# Engineering an antibody Fv against a tail assembly protein

Target, a tail assembly protein or one domain of it: MIVTVQHLHTVPTWTTRQGYCHGRAREFFRRHGLDWMAFLQNGIEADLLIATGDALALKLVEHARQEVADGR

Starting Fv: VH: QVQLVQSGAEVKKPGSSVKVSCKASGGTDTFNIVSWVRQAPGQGLEYLGWIVPNYGYAKYNEKFKGRVTITADKSTSTAYMELSSLRSEDTAVYYCARESFSISSDLDEFFYWGQGTMVTVSS VL: DVVMTQSPLSLPVTLGQPASISCRSSQSLVDSFGDNYLYWFQQRPGQSPRRLIYKASNRDSGVPDRFSGSGSGTDFTLKISRVEAEDVGVYYCMQNYVFPYTFGQGTKLEIK

Backbone model:
């Protein structure tokens, strides 16, 4: 399953805003050796996000899974 | 309130395998990671690996060179750690630990530990 | 692997006095937003470990306010403002910045 930048923008947060900050997401990609520019262009395999073991990455994957199931 | 209950103590011979179970009860776990950590007698803590039960994805400390297998059975809320080719140096208390996440928060909400399982490897 | 070095390894303390435990990592644990991936655990005699502090400075639910964490990057400190008898045990720092996650050697806190 591919997690896309649209999933990143629509993931529910604690605030009234949707989505994760691009700056924090880019730092997360850097920290885990993930290709940020490739993600912006093509998305990323969910397994690569799961492999980080990061709570916010797992929340993003679960959000993406539900969006794909709903045809989005 | 989540409780983690581990299987009982085991005495093993060198070269054999051990499989320790860790059952969660008393909570709702929408997102969690189950970790395995060991503590040799009189020693510190050593991380073995983790699993995300919802996705069946496990990651291992390479120090163990494929001797560790971590699995989960979502239907029974039970995680397992199997250590093969046992050596006397593997004598330790093995702990499971569970981190549960709130979908609406970016804070780590809960971190629970099992009671530990003593594994003794002796000839 | 990231090496976590604690000092002291043995810490005898008089009841009611402060205690301080140092933890150093072999590489930085802070991201560009200031989050430190450093945790403190307490293991009382005969018990499983318990998380005290997450992300260097945040107390877990139910942890007394006499416990505080500080530091950033490679140098971290756990402080107990007034040691109580129930604080006896071994204290570990842990990092989860880079897998495999690693613990310090532990600091044994004792009442003298």
């Amino acid at each position: 399953m591919i997690v896309t930048v649209q999933h990143l923008h629509t993931v529910p947060t604690w605030t009234t805003r949707q989505g994760y900050c691009h700056g924090r997401a880019r730092e997360f990609f850097r920290r885990h050796g993930l290709d940020w520019m490739a993600f912006l262009q093509n998305g990323i395999e969910a397994d690569l996000l799961i492999a980080t073991g990061d709570a916010l990455a797992l929340k993003l994957v679960e959000h993406a899974r539900q969006e794909v199931a709903d045809g989005r | 309130q989540v409780q983690l209950v581990q299987s009982g103590a085991e005495v093993k011979k060198p070269g054999s395998s051990v499989k320790v179970s860790c059952k969660a009860s008393g909570g709702t776990d929408t997102f969690n990671i189950v970790s395995w950590v060991r503590q040799a007698p009189g020693q510190g803590l050593e991380y073995l690996g983790w699993i995300v039960p919802n996705y069946g994805y496990a990651k291992y400390n390479e120090k163990f060179k494929g001797r560790v297998t971590i699995t989960a059975d979502k239907s029974t809320s039970t995680a397992y750690m199997e250590l093969s080719s046992l050596r006397s140096e593997d004598t330790a208390v093995y702990y499971c630990a569970r981190e549960s996440f709130s979908i609406s928060s970016d804070l780590d909400e809960f971190f629970y530990w099992g009671q530990g399982t003593m594994v003794t490897v002796s000839s | 692997d990231v090496v976590m070095t604690q000092s002291p390894l043995s810490l005898p303390v008089t009841l009611g006095q402060p205690a301080s435990i140092s933890c150093r990592s072999s590489q930085s644990l802070v991201d560009s937003f200031g989050d430190n991936y450093l945790y403190w655990f307490q293991q009382r005699p005969g018990q499983s470990p318990r998380r005290l502090i997450y992300k260097a400075s945040n107390r877990d639910s139910g942890v007394p306010d006499r416990f505080s964490g500080s530091g950033s990057g490679t140098d971290f400190t756990l402080k107990i403002s007034r040691v109580e008898a129930e604080d006896v045990g071994v204290y570990y720092c842990m990092q989860n910045y880079v897998f495999p996650y690693t613990f310090g050697q532990g600091t044994k806190l004792e009442i003298k």

The site was largely helical. VH covered a mostly nonpolar target patch around I50, A51, G53 and L58, bordered by K59, E62 and R65. VL faced the charged target residues R24, E27 and R31.

Numbering is sequential along each chain. Binder residues carry a VH or VL label, and unlabelled residues belong to the target. All structures and effects on binding were computed, not measured. Each round started from the best design so far, called the parent sequence.

## Round 1

VH W50Y and VL Y101N replaced a tryptophan lying against A51, T52 and G53 and a tyrosine grazing the latter two. Predicted binding was weaker. The variant could not be placed reliably, but smaller side chains may have covered this patch less well.

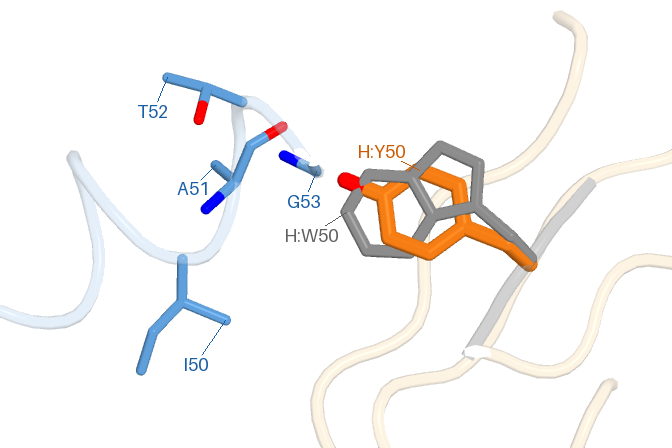
VH W50Y laid onto the parent pose near I50, A51, T52 and G53, with the old side chain gray, the new one orange and target residues blue. Here and below, any dashes link polar atoms that lie close in one sampled model; the text goes by what most predictions agree on, which may be fewer bonds.

## Round 2

VH Y57R/D106E accompanied VL D31N/Y97P. VH Y57 had touched I50 and A51, VL D31 met E27, and VL Y97 hydrogen-bonded to R30 and R31; VH D106 had no steady partner. The set was predicted to be harmful. No dependable structure emerged, though losing two contacting rings was a plausible cause.

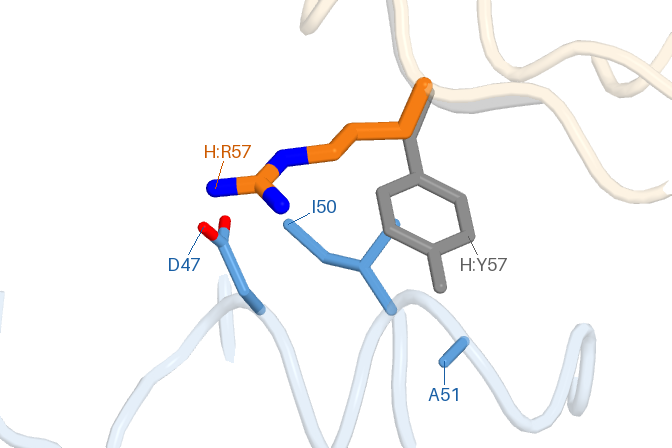
VH Y57R laid onto the parent pose beside D47, I50 and A51.

## Round 3

The replacements were VH F101Y/S104R and VL N96D/Y101F. VH F101 had rested on A55, while VH S104 lacked a lasting contact. VL N96 brushed R31, and VL Y101 brushed T52 and G53. By the model, the variant was less likely to bind. Its position was too uncertain for contacts to explain why.

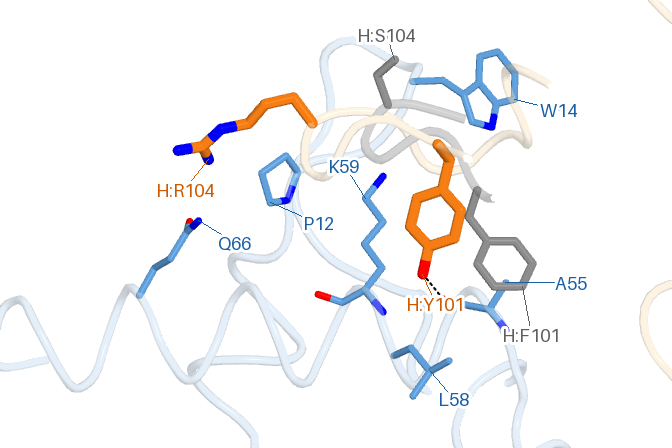
VH F101Y/S104R with target residues including W14, A55, L58 and K59.

## Round 4

VH W50L/Y57F/I103T/S104Y altered two rings covering I50 through G53, an isoleucine against K59 and an unengaged serine. This was predicted to impair binding, and no clear pose resulted. As in round 1, removing the broad tryptophan surface may have contributed.

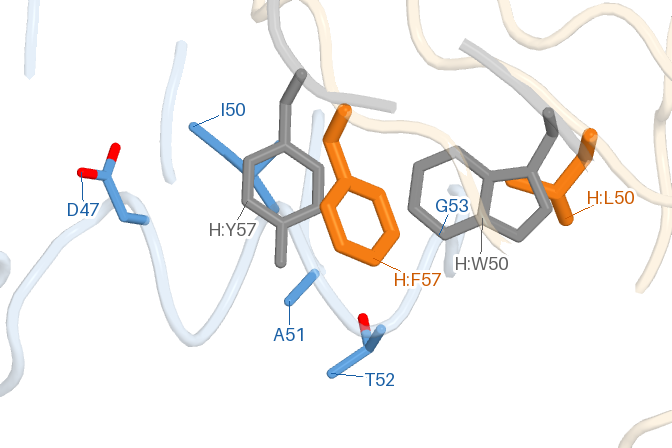
VH W50L/Y57F near D47 and the stretch from I50 to G53.

## Round 5

VH K59Y replaced a lysine hydrogen-bonded to the A51 backbone, and VL F33D a ring lying across G23, R24 and E27. Predicted binding weakened, so the starting Fv remained the parent sequence. The geometry was unresolved, but aspartate would offer less packing surface and might repel E27.

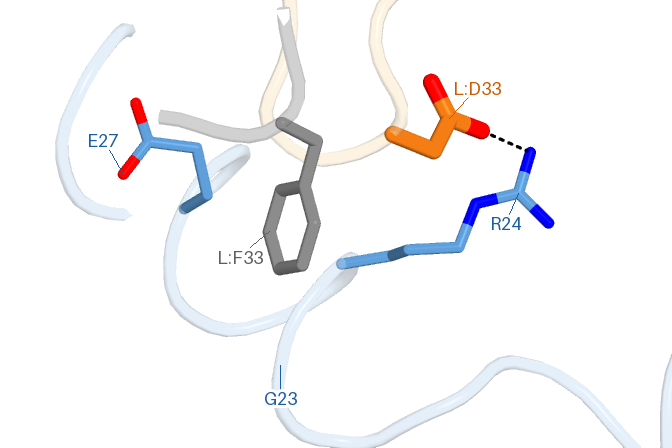
VL F33D beside G23, R24 and E27.

## Round 6

Next came VH F31L/Y55F/I103D/S104Y. VH F31 had grazed L58 and E62, while VH Y55 touched I50, V61 and R65 and hydrogen-bonded to E62. VH I103 lay against K59, and VH S104 had no regular partner. The combination was predicted to improve binding and became the parent sequence.

VH L31 now met L58 and K59, and VH F55 traded the hydrogen bond for added packing against L58 and E62. VH D103 only skimmed K59, while VH Y104 reached W14. Elsewhere, VH N54 gained a backbone hydrogen bond to R65, and VH W50 lost T52. Better nonpolar coverage of L58 may have helped, although no replacement was isolated.

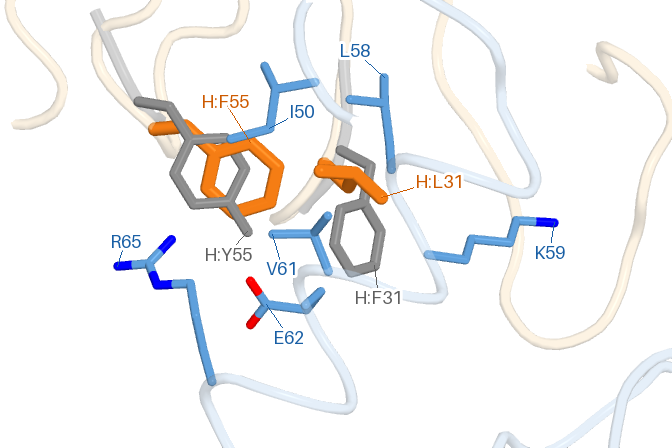
VH F31L/Y55F with I50, L58, K59, V61, E62 and R65.

## Round 7

VH N54D/F55Y changed an asparagine hydrogen-bonded to E62 and R65 and the ring spanning I50, L58, V61, E62 and R65. Predicted binding was far weaker. Without a trustworthy pose, repulsion between the aspartate and E62 was only a suspicion, as was a cost from the restored hydroxyl.

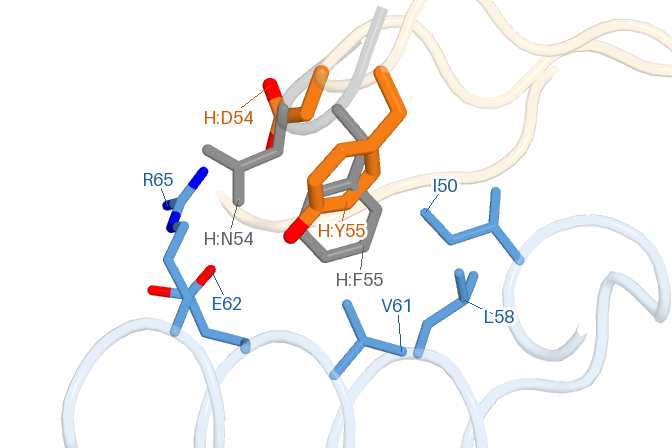
VH N54D/F55Y near I50, L58, V61, E62 and R65.

## Round 8

VH K59R/S105Q was combined with VL Y37W/Y97D. VH K59 had hydrogen-bonded to A51, and VH S105 to target K59. Both VL tyrosines lay against R31, with VL Y97 also hydrogen-bonding to R30 and R31. The set was predicted to be very harmful. No reliable arrangement was found, but disrupted aromatic packing around R31 may have outweighed any new charge attraction.

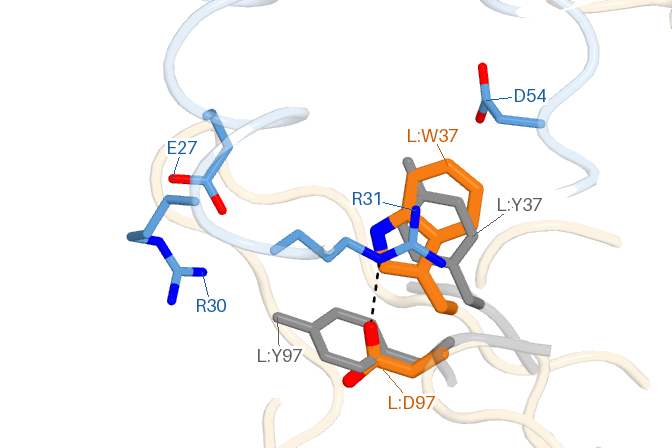
VL Y37W/Y97D with E27, R30, R31 and D54.

## Round 9

VH N54L/L107G replaced the asparagine bonded to E62 and R65 and a leucine without steady target contact. Predicted binding was stronger, and both replacements were kept. VH L54 gave up the hydrogen bonds and rested against E62, which VH L31 now also touched. Packing along the glutamate's carbon chain may have been favorable, though glycine could also have changed the CDR-H3 loop.

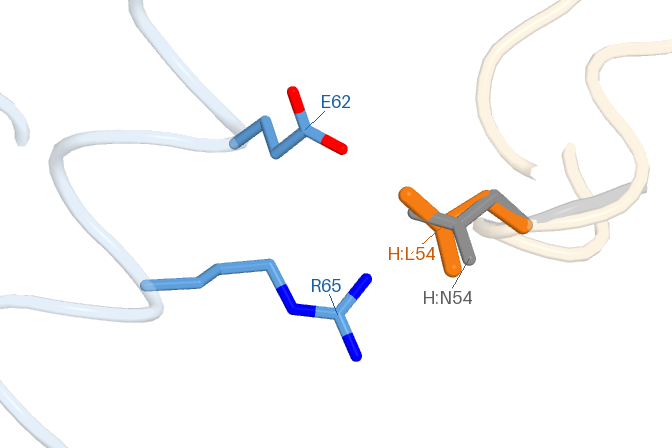
VH N54L beside E62 and R65.

## Round 10

VH F55Y/D103I restored two starting residues, replacing the ring on the I50 and L58 patch and the aspartate grazing K59. The model made this variant much less likely to bind. VH Y55 regained its hydrogen bond to E62 and VH I103 contacted K59 and E62, but VH positions 54 and 55 stopped packing against E62. The bond may not have repaid the cost of removing water from the hydroxyl; losing the aspartate could also have mattered.

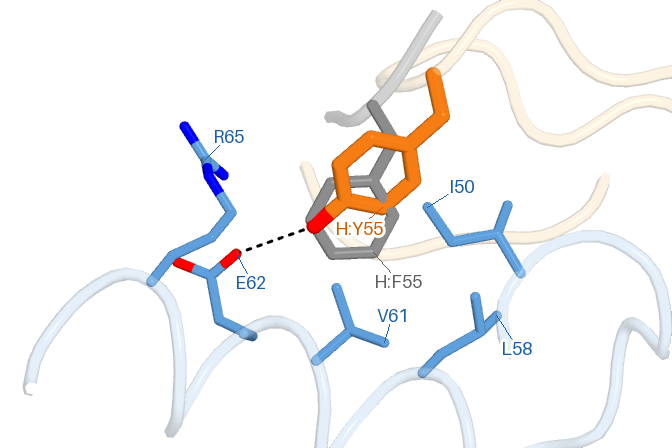
VH F55Y among I50, L58, V61, E62 and R65.

## Round 11

VH I33L and VL D31S changed an isoleucine touching G53 and L58 and an aspartate against the like-charged E27. The pair was predicted to impair binding. VL S31 still met E27, but VH L33 and VH F101 both lost L58, and VH Y57 lost D47. Lost packing apparently outweighed any relief of repulsion.

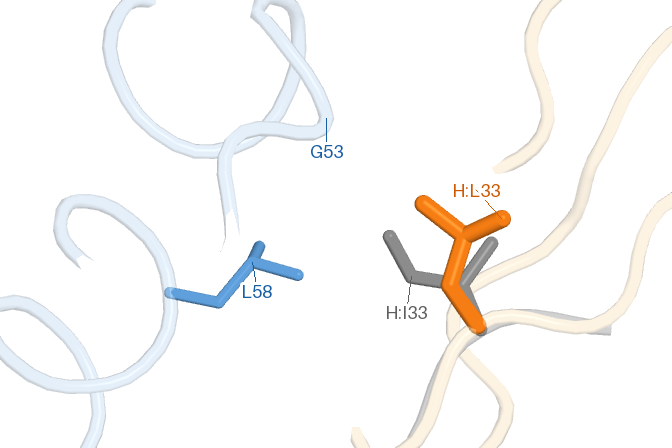
VH I33L with G53 and L58.

## Round 12

VH V52M/L54D replaced side chains resting on L58 and E62, respectively. Predicted binding fell sharply, and the complex could not be modelled with confidence. As in round 7, aspartate may have repelled E62, while the longer methionine might have crowded L58.

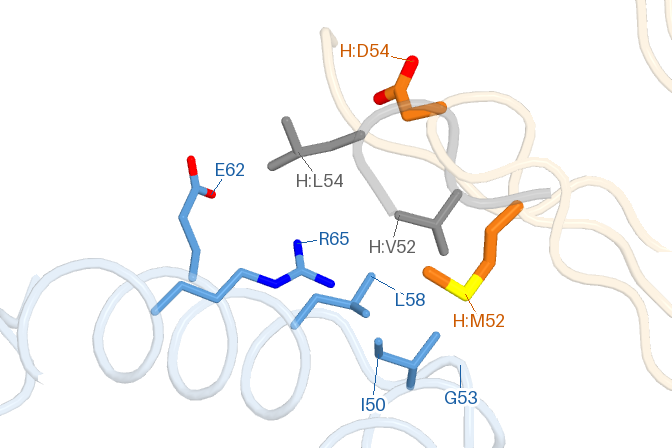
VH V52M/L54D near I50, G53, L58, E62 and R65.

## Round 13

VH F55V/Y104S exchanged one ring contacting I50, L58, V61, E62 and R65 and another contacting T13 and W14. This was predicted to impair binding greatly, leaving the round 9 design as the parent sequence. No firm pose emerged, but the small side chains probably could not span the same surfaces.

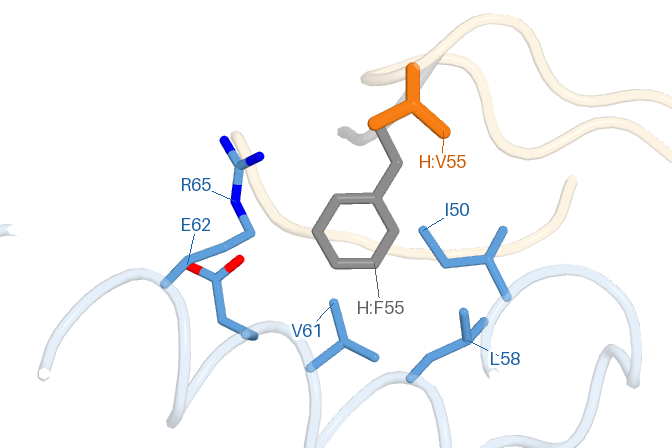
VH F55V with I50, L58, V61, E62 and R65.

## Round 14

VH N32Y/G56D changed two residues that had no sustained contact with the target. The pair was predicted to be helpful and was carried forward. Neither new residue engaged the target steadily, so contacts did not explain the gain.

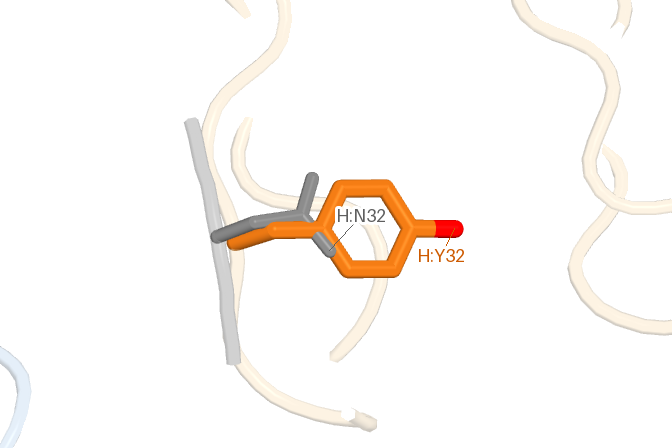
VH N32Y, with no target residue close enough to draw.

## Round 15

VH L31Y/F110R accompanied VL Y97W. VH L31 had touched L58, K59 and E62, VH F110 had no steady partner, and VL Y97 held R31 through packing and a backbone hydrogen bond. Predicted binding strengthened, and all three replacements were retained.

The pose shifted. VH Y31 added A55 to its contacts, VL W97 preserved both interactions with R31, and VH R110 remained unengaged. VH W50 regained T52, VH V52 reached I50, and VH F101 moved its packing from A55 and L58 to G53, while VH L54 lost E62. The larger rings may have reseated the Fv, but their separate contributions were unknown.

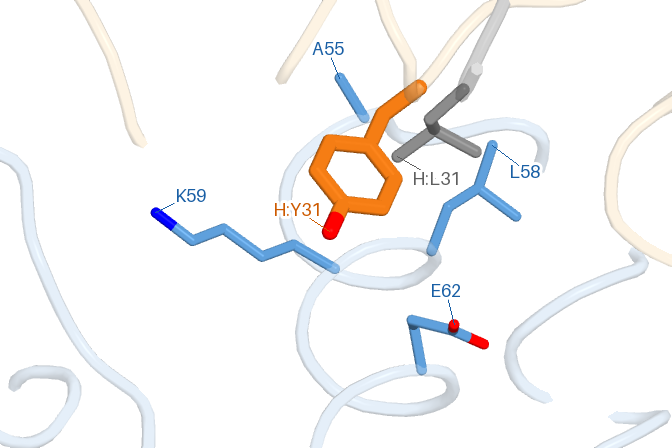
VH L31Y near A55, L58, K59 and E62, with the old binder laid onto the new pose.

## What the predictions favored

The round 15 design was the best overall, with far stronger predicted binding than the start. It carried VH F31Y/N32Y/N54L/Y55F/G56D/I103D/S104Y/L107G/F110R and VL Y97W.

Final Fv: VH: QVQLVQSGAEVKKPGSSVKVSCKASGGTDTYYIVSWVRQAPGQGLEYLGWIVPLFDYAKYNEKFKGRVTITADKSTSTAYMELSSLRSEDTAVYYCARESFSDYSDGDERFYWGQGTMVTVSS VL: DVVMTQSPLSLPVTLGQPASISCRSSQSLVDSFGDNYLYWFQQRPGQSPRRLIYKASNRDSGVPDRFSGSGSGTDFTLKISRVEAEDVGVYYCMQNWVFPYTFGQGTKLEIK

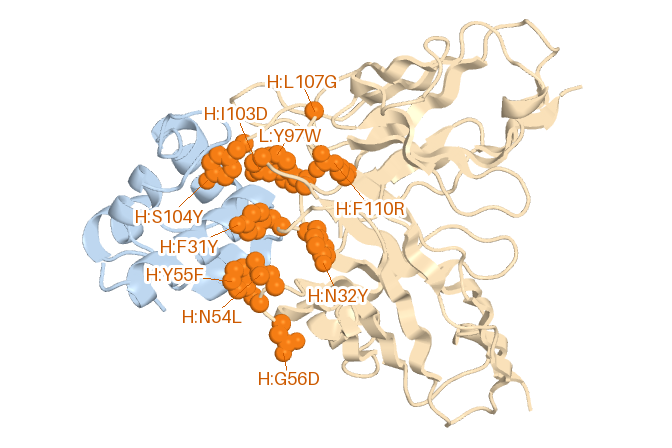
The final complex, with the target pale blue, the binder pale orange and side chains that differ from the start as orange spheres.

Because replacements always came in groups, preferences at single positions remained inferences. The predictions favored broad aromatic coverage around L58, supplied by VH Y31 and VH F55, with branched nonpolar residues at VH 33, 52 and 54. Around A51, they favored keeping the rings of VH W50 and VH Y57 and the hydrogen-bond donor VH K59.

In the final model, CDR-H3 mixed polar and aromatic contacts. VH D103 formed a salt bridge with R31 and a hydrogen bond to H32, despite lying near D54. VH F101 covered G53 and D54, and VH Y104 now lay against Y20, R24, F28 and L56. VL F33 spanned G23, R24 and E27, VL D35 paired with R24, and VL Y37 and VL W97 packed against R31.

The predictions argued against an acid at VH 54 near E62, tyrosine or valine at VH 55, and shrinking the aromatic residues at VH 50, VL 33 or VL 97. Around E62 in particular, they favored nonpolar packing over added hydrogen bonds.